User: The target is an ester cyclase from the Enterobacter cloacae complex.

Target sequence: FIQQSPLAVNFIDKTPPEGRKQGPEGAILASRAFRTAVPDLRCDVEQMIISGNRVVSHLHFHGTFTGTFGELKGKGQKIDFIATDIYEINDGKIVANWHIEDNLTLMKQLGAL

Starting binder: MSESEKRKQRLMVLALMAVLAAEGHMPDDEEVKSFLEKLEKRAKEALEGDPSDEEVEKIRKMVFELERKINEAQ

Here is the predicted structure of the unmutated complex.
Amino acid sequence: FIQQSPLAVNFIDKTPPEGRKQGPEGAILASRAFRTAVPDLRCDVEQMIISGNRVVSHLHFHGTFTGTFGELKGKGQKIDFIATDIYEINDGKIVANWHIEDNLTLMKQLGAL
Amino acid sequence: MSESEKRKQRLMVLALMAVLAAEGHMPDDEEVKSFLEKLEKRAKEALEGDPSDEEVEKIRKMVFELERKINEAQ
């Protein structure tokens, strides 16, 4: 199961950042890029709310920016921000995701502002 | 929706978190690889059956532990 991602083959990112590849590969590449920047990343699932075929996850990310994120090099900045994901589930697969994060806080922490 | 169906939806999201952590960085470490295999097997069996709240909580803890093991092996 985990070797065969829970993301559906036709998975749709409903809130794609610029340049995000659609489908399961987009989500995997995004995780890889961010975890390259923050090798000690922890993602705490603080709440999951289920309504019909939707799951809402409230997440808290923390770690240390010691790697590389695009052209930015980490200087040991603390990473500490929240995010919320809404997942749509059909036929035992995750078919869509709406994602929002405290992007102002994250961009400040990365040194991108 | 049934309680069993709700538990399976939680497991699917937890399994996604495990996949994203592992695909982000998987150290060449036998303990981490063995732990991931155990997690994969347990999650698969739970999704194919009728998982209890206890099994969902066990898998949640294993996903959290996977992140810790990956981070420590780096």

Model: All structures and binding effects here are model predictions, not experimental measurements.

User: What does V13R+L14V+E40P do to the binder?

Model: It ranks far lower than the start, our initial reference, and has no reliable pose. Binder Val13 originally sits against target Met48, Val55 and Tyr87, while Leu14 touches target Met48 and Glu40 touches target Ile2. Arginine may suit that hydrophobic patch poorly, and proline may disrupt helix 2, but their effects are not separated.

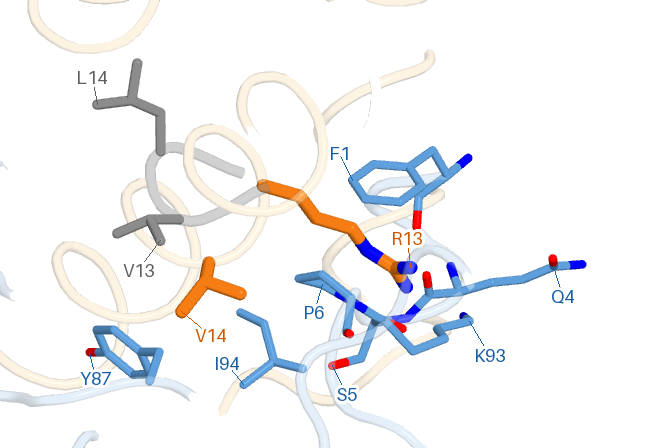
V13R+L14V is overlaid on the reference pose, with old side chains gray, new ones orange and target residues, including Pro6, Tyr87 and Ile94, blue. Throughout, dashed lines are the polar contacts of just the one model drawn; only those that persist from model to model count as bonds in the text.

User: And L20F+E23N+F64Y?

Model: It is predicted to weaken binding greatly, leaving the placement uncertain. In the reference, binder Leu20 meets target Ala27, Ile28 and Ser31, Glu23 pairs with target Arg32, and Phe64 rests on target Arg42. Crowding at position 20 or the missing negative charge could contribute.

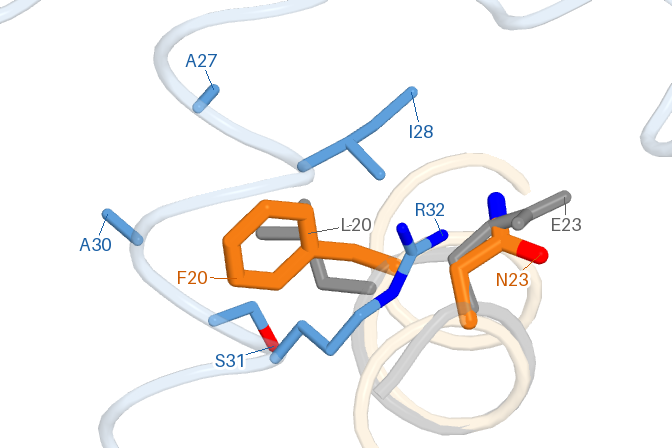
L20F+E23N is overlaid on the reference pose near target Ile28, Ser31 and Arg32.

User: What about V13K+L14I+E40K?

Model: It comes out far behind in the prediction, without a dependable pose. A charge again replaces binder Val13 at the hydrophobic patch, a plausible cause, though the other changes may share the blame.

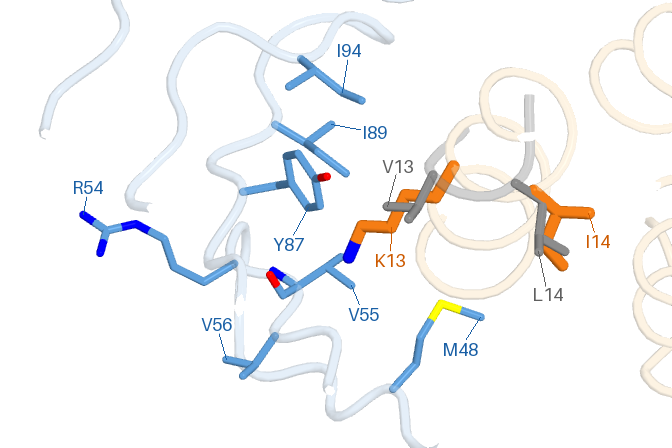
V13K+L14I is overlaid on the reference pose near target Met48, Val55 and Tyr87.

User: How does M26Q fare?

Model: It ranks far lower and cannot be placed confidently. Binder Met26 lies in a loop with no consistent target contact, so the contacts do not explain this.

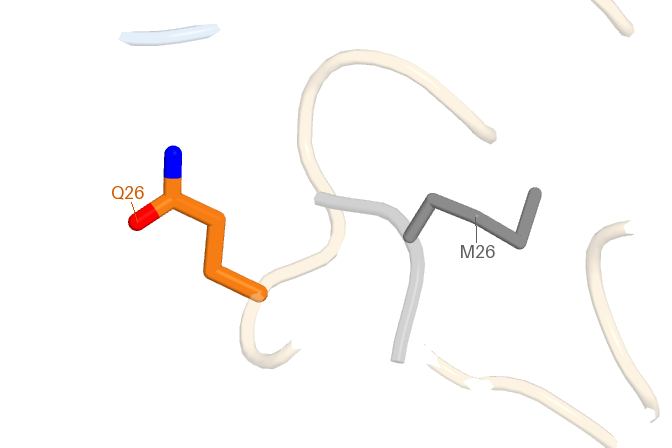
M26Q is overlaid on the reference pose, with no target residue close enough to draw.

User: And L16R+E23K?

Model: It is predicted to impair binding severely, with no clear pose. Binder Leu16 normally nestles among target Pro6, Leu7, Tyr87 and Ile94. Burying arginine there is probably costly, and binder Lys23 could repel target Arg32.

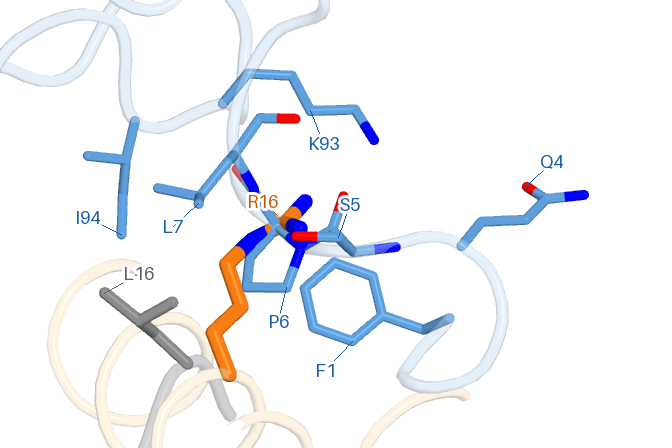
L16R is overlaid on the reference pose near target Pro6, Leu7 and Ile94.

User: What about M1I+L20A+E67H?

Model: It ranks far lower, and its placement is unresolved. In the reference, binder Met1 touches target Gly52, and Glu67 in helix 3 forms a salt bridge with target Arg35 and a hydrogen bond to the target's Cys43 backbone. Removing that carboxylate or shrinking binder Leu20 could each remove support.

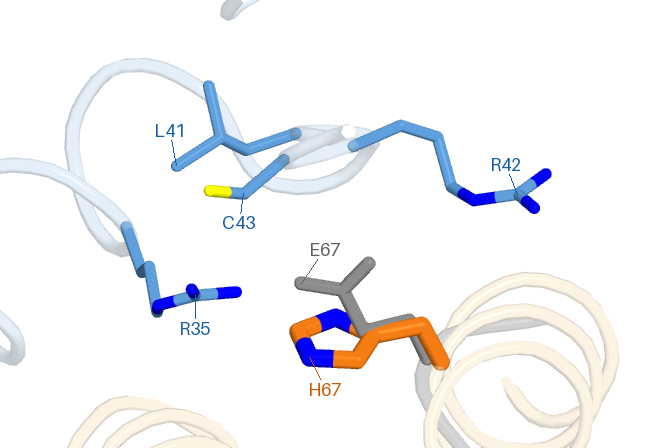
E67H is overlaid on the reference pose near target Arg35, Arg42 and Cys43.

User: What does A21D do?

Model: It is predicted to strengthen binding greatly and becomes the reference. Binder Ala21, in helix 1, only grazes target Ser31 and Arg35, whereas aspartate forms a salt bridge with that arginine. The charge pairing apparently outweighs lost contacts from binder Leu14 and Met17 to target Met48 and Cys43, respectively.

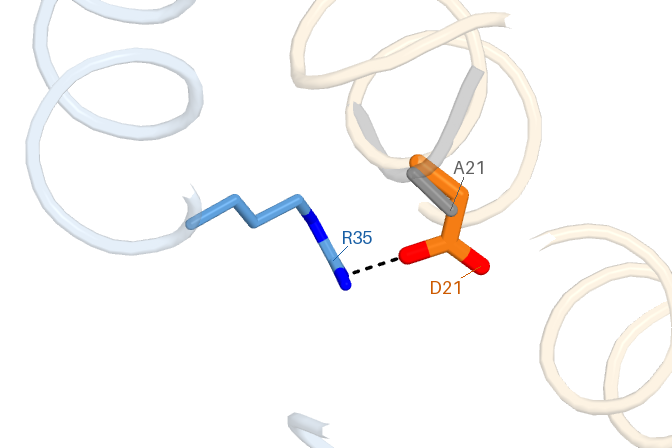
A21D is shown with target Arg35.

User: And R10E?

Model: It comes out behind in the prediction. Binder Arg10, in helix 1, lies against target Met48 and Ile50 and hydrogen bonds to the Met48 backbone. Glutamate is shorter and cannot donate that bond, which may be why only the packing against target Met48 remains.

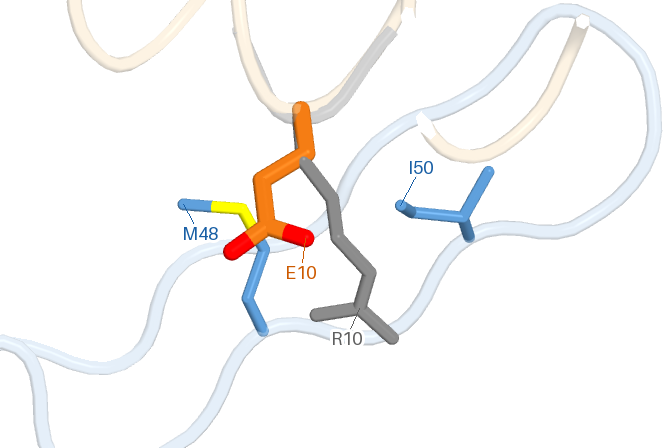
R10E is shown with target Met48 and Ile50.

User: How about A18W+E40V?

Model: It ranks lower. Neither residue at binder position 18 engages the target steadily. Binder Val40 gives up glutamate's contact with target Ile2 and merely brushes target Gln4, while binder Leu36 also loses that isoleucine. A looser hold on the target's N-terminal loop may be responsible.

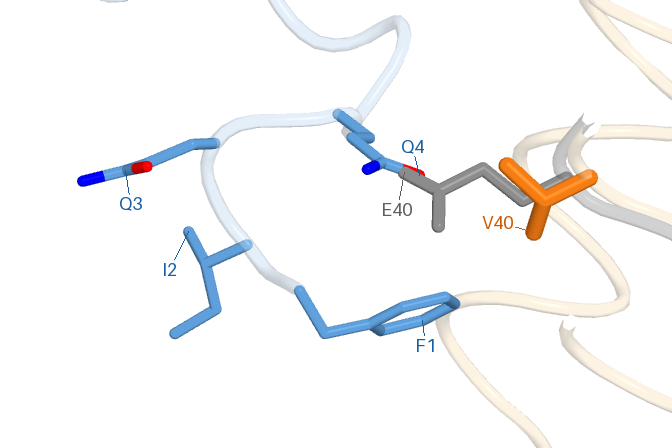
E40V is shown with target Ile2, Gln3 and Gln4.

User: And L36M?

Model: It is predicted to weaken binding sharply. Binder Leu36, in helix 2, contacts target Phe1 and Ile2, but methionine keeps only the latter. Branched leucine may fit the aromatic ring better than a flexible chain does.

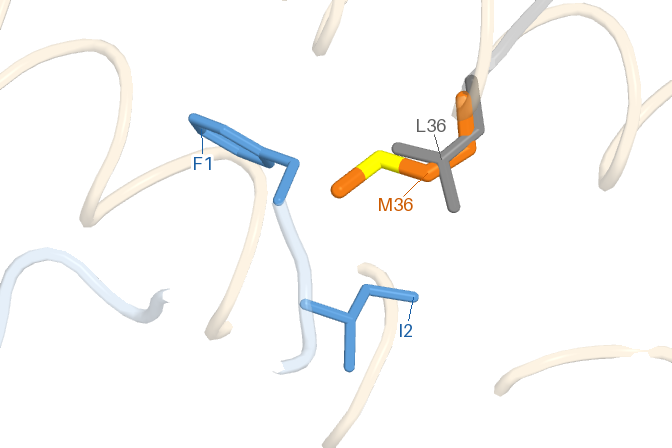
L36M is shown with target Phe1 and Ile2.

User: What about M12R+M26Q?

Model: It ranks higher, and both changes join the reference. Binder Arg12 keeps methionine's contacts with target Ile89 and Gly92, loses target Lys93, and donates a hydrogen bond to that glycine's backbone. At binder position 26, the contact shifts from target Phe1 to Arg32. Since M26Q alone ranks far lower in the starting binder, its effect may depend on context, and neither change earns sole credit.

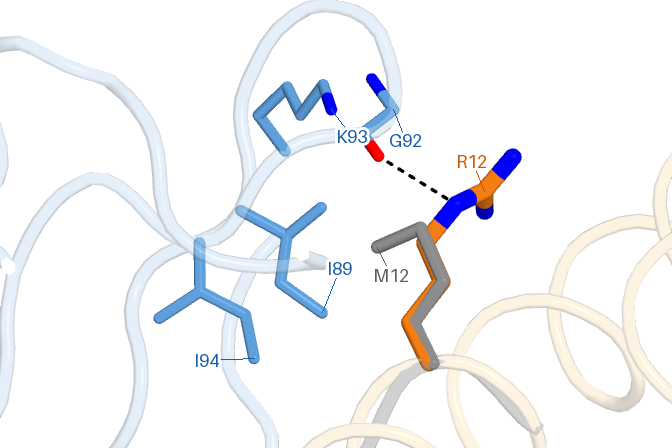
M12R is shown with target Ile89, Gly92 and Lys93.

User: And E23H+N71K?

Model: It comes out far behind in the prediction, with no trustworthy pose. It removes the charge pairing binder Glu23 with target Arg32 and replaces binder Asn71, which hydrogen bonds to the target's Asp40 backbone. Either loss could matter.

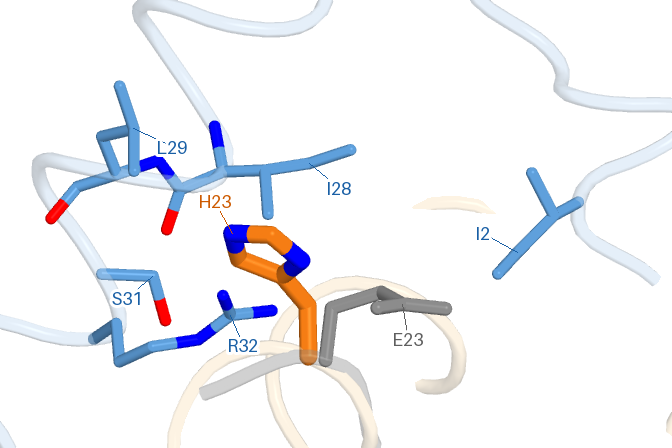
E23H is overlaid on the reference pose near target Ile28 and Arg32.

User: How does F64K fare?

Model: It ranks about level, so the reference stays. Binder Phe64 now only skims target Arg42 and Asp44, while lysine forms a salt bridge with that aspartate and a hydrogen bond to the target's Cys43 backbone. Lost contacts from binder Leu20 and His25 to target Ser31 and Pro39 may offset these gains.

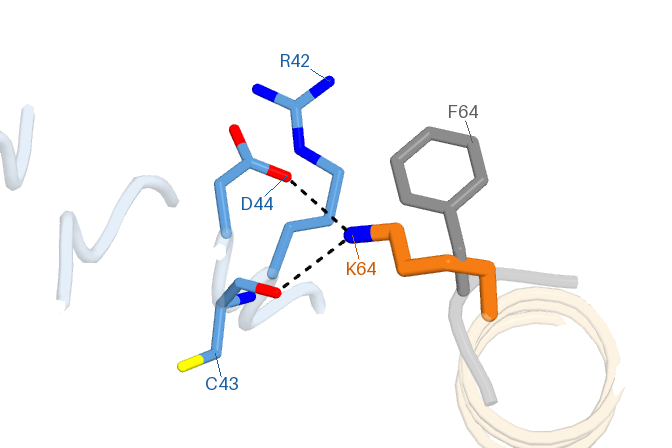
F64K is shown with target Arg42, Cys43 and Asp44.

User: What about R10L+R12L?

Model: It is predicted to impair binding greatly, and the pose changes. Both binder arginines lose their hydrogen bonds to the target backbone, at Met48 and Gly92. Binder Leu10 has no lasting contact, and Leu12 meets target Ile50 instead. Those bonds may help align helix 1 in this reference.

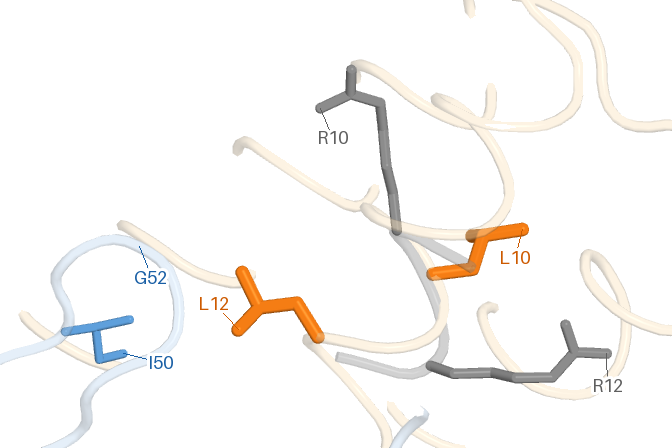
R10L+R12L is shown near target Ile50 and Gly52, with the old binder overlaid on the new pose.

User: And R10E+A43L+F64K?

Model: It comes out ahead in the prediction and becomes the reference. Binder Glu10 retains only target Met48, Leu43 lightly touches target Ile2 where alanine has no steady contact, and Lys64 again engages target Cys43 and Asp44. Binder Gln9 and Asn71 regain hydrogen bonds to the target backbone at Gly52 and Leu41. Alone in earlier references, R10E ranks lower and F64K level, so the benefit may come from A43L or the combination.

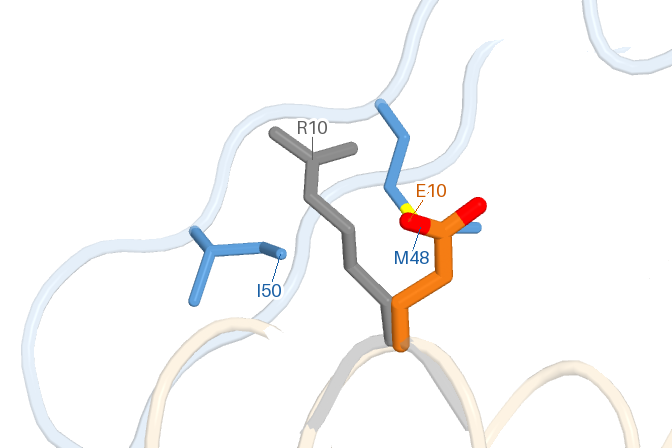
R10E is shown beside target Met48 and Ile50.

User: What does A18L+E67K do?

Model: It ranks far lower. Binder position 18 grazes target Ile2 either way. Binder Lys67 loses glutamate's contact with target Arg42 and its bond to the target's Cys43 backbone, and binder Lys64 loses its polar contacts too. Repulsion among the neighbouring positive charges is a plausible reason.

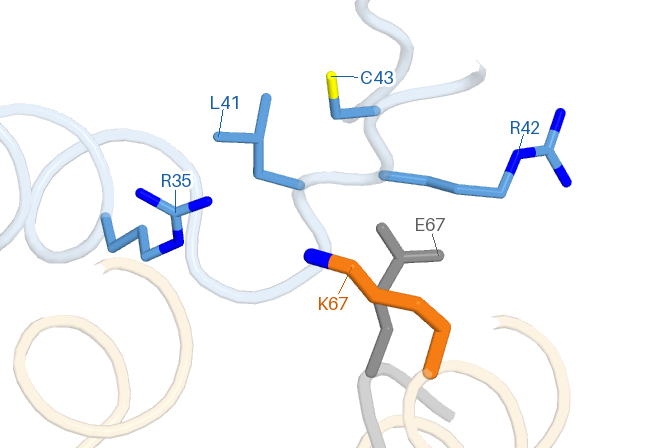
E67K is shown with target Arg35, Arg42 and Cys43.

User: How about L16A+G24N+E67G?

Model: It is predicted to weaken binding greatly. Binder Ala16 keeps only target Pro6 from leucine's hydrophobic pocket, and binder Gly67 disengages. Binder Asn24 hydrogen bonds to target Ser31 and Arg32, which glycine hardly reaches, but that arginine loses its salt bridge to binder Glu23 and its contacts with binder Gln26. The new bonds apparently cannot compensate.

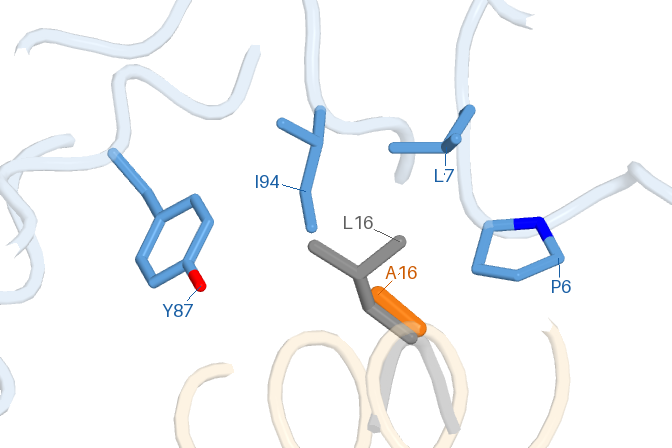
L16A is shown with target Pro6, Leu7, Tyr87 and Ile94.

User: And E10R+P27L?

Model: Predicted binding is essentially unchanged, and the reference stays. Binder Arg10 recovers target Ile50 and the bond to the target's Met48 backbone, while Leu27, in the binder's loop, loses proline's contact with target Phe1. These effects and losses elsewhere may cancel.

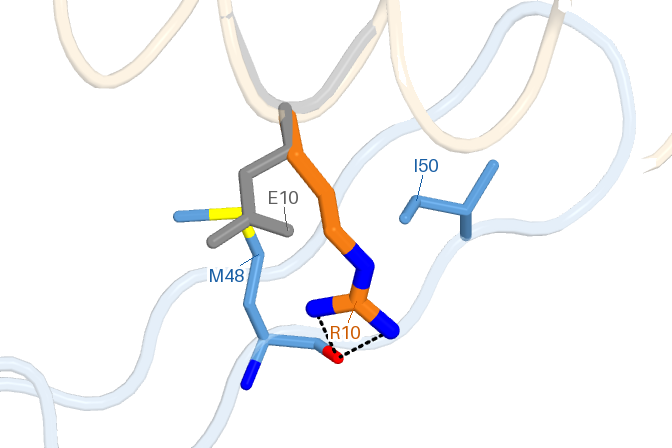
E10R is shown with target Met48 and Ile50.

User: What about K33W?

Model: It ranks about the same and is not kept. Lysine and tryptophan at this helix 2 position both rest against target Phe1, suggesting that the larger ring adds little.

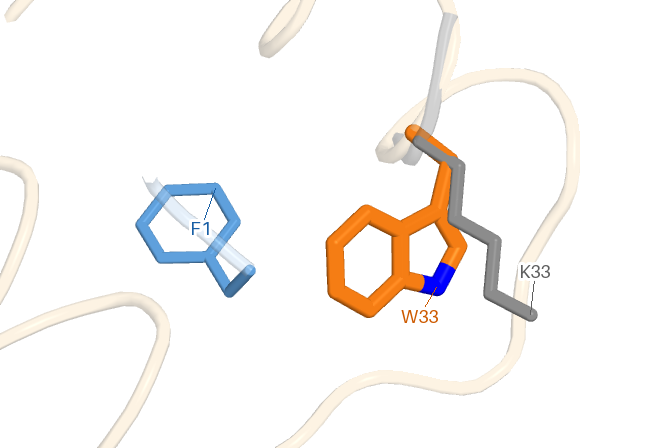
K33W is shown with target Phe1.

User: Which design ranks highest overall?

Model: The one carrying R10E+M12R+A21D+M26Q+A43L+F64K ranks far above the start, with a confidently predicted interface.

Its sequence: MSESEKRKQELRVLALMAVLDAEGHQPDDEEVKSFLEKLEKRLKEALEGDPSDEEVEKIRKMVKELERKINEAQ

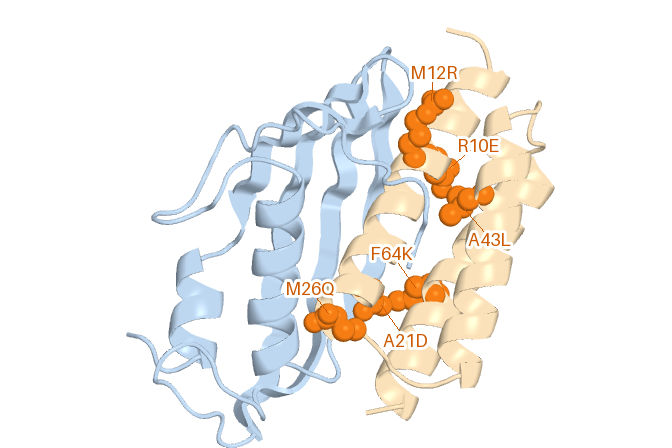
The whole complex shows the target in pale blue and the binder in pale orange, with side chains that differ from the start as orange spheres.

User: What does this target want from a binder?

Model: The predictions favor a hydrophobic face on helix 1: binder Val13 against target Met48, Val55 and Tyr87, binder Leu16 among target Pro6, Leu7, Tyr87 and Ile94, and binder Leu20 beside target Ala27 and Ser31. On helix 2, they favor binder Leu36 against target Phe1.

Around this core, they favor complementary charges, most clearly binder Asp21 with target Arg35, and also binder Glu23 with target Arg32. Binder Arg12, Glu67 and Asn71 supply hydrogen bonds to the target backbone, while binder positions 33 and 64 allow some variety.

They argue against methionine at binder position 36. Charges at binder positions 13 or 16, smaller side chains at 16 or 20, and loss of the acids at 23 or 67 also look best avoided, though that evidence comes from combined changes.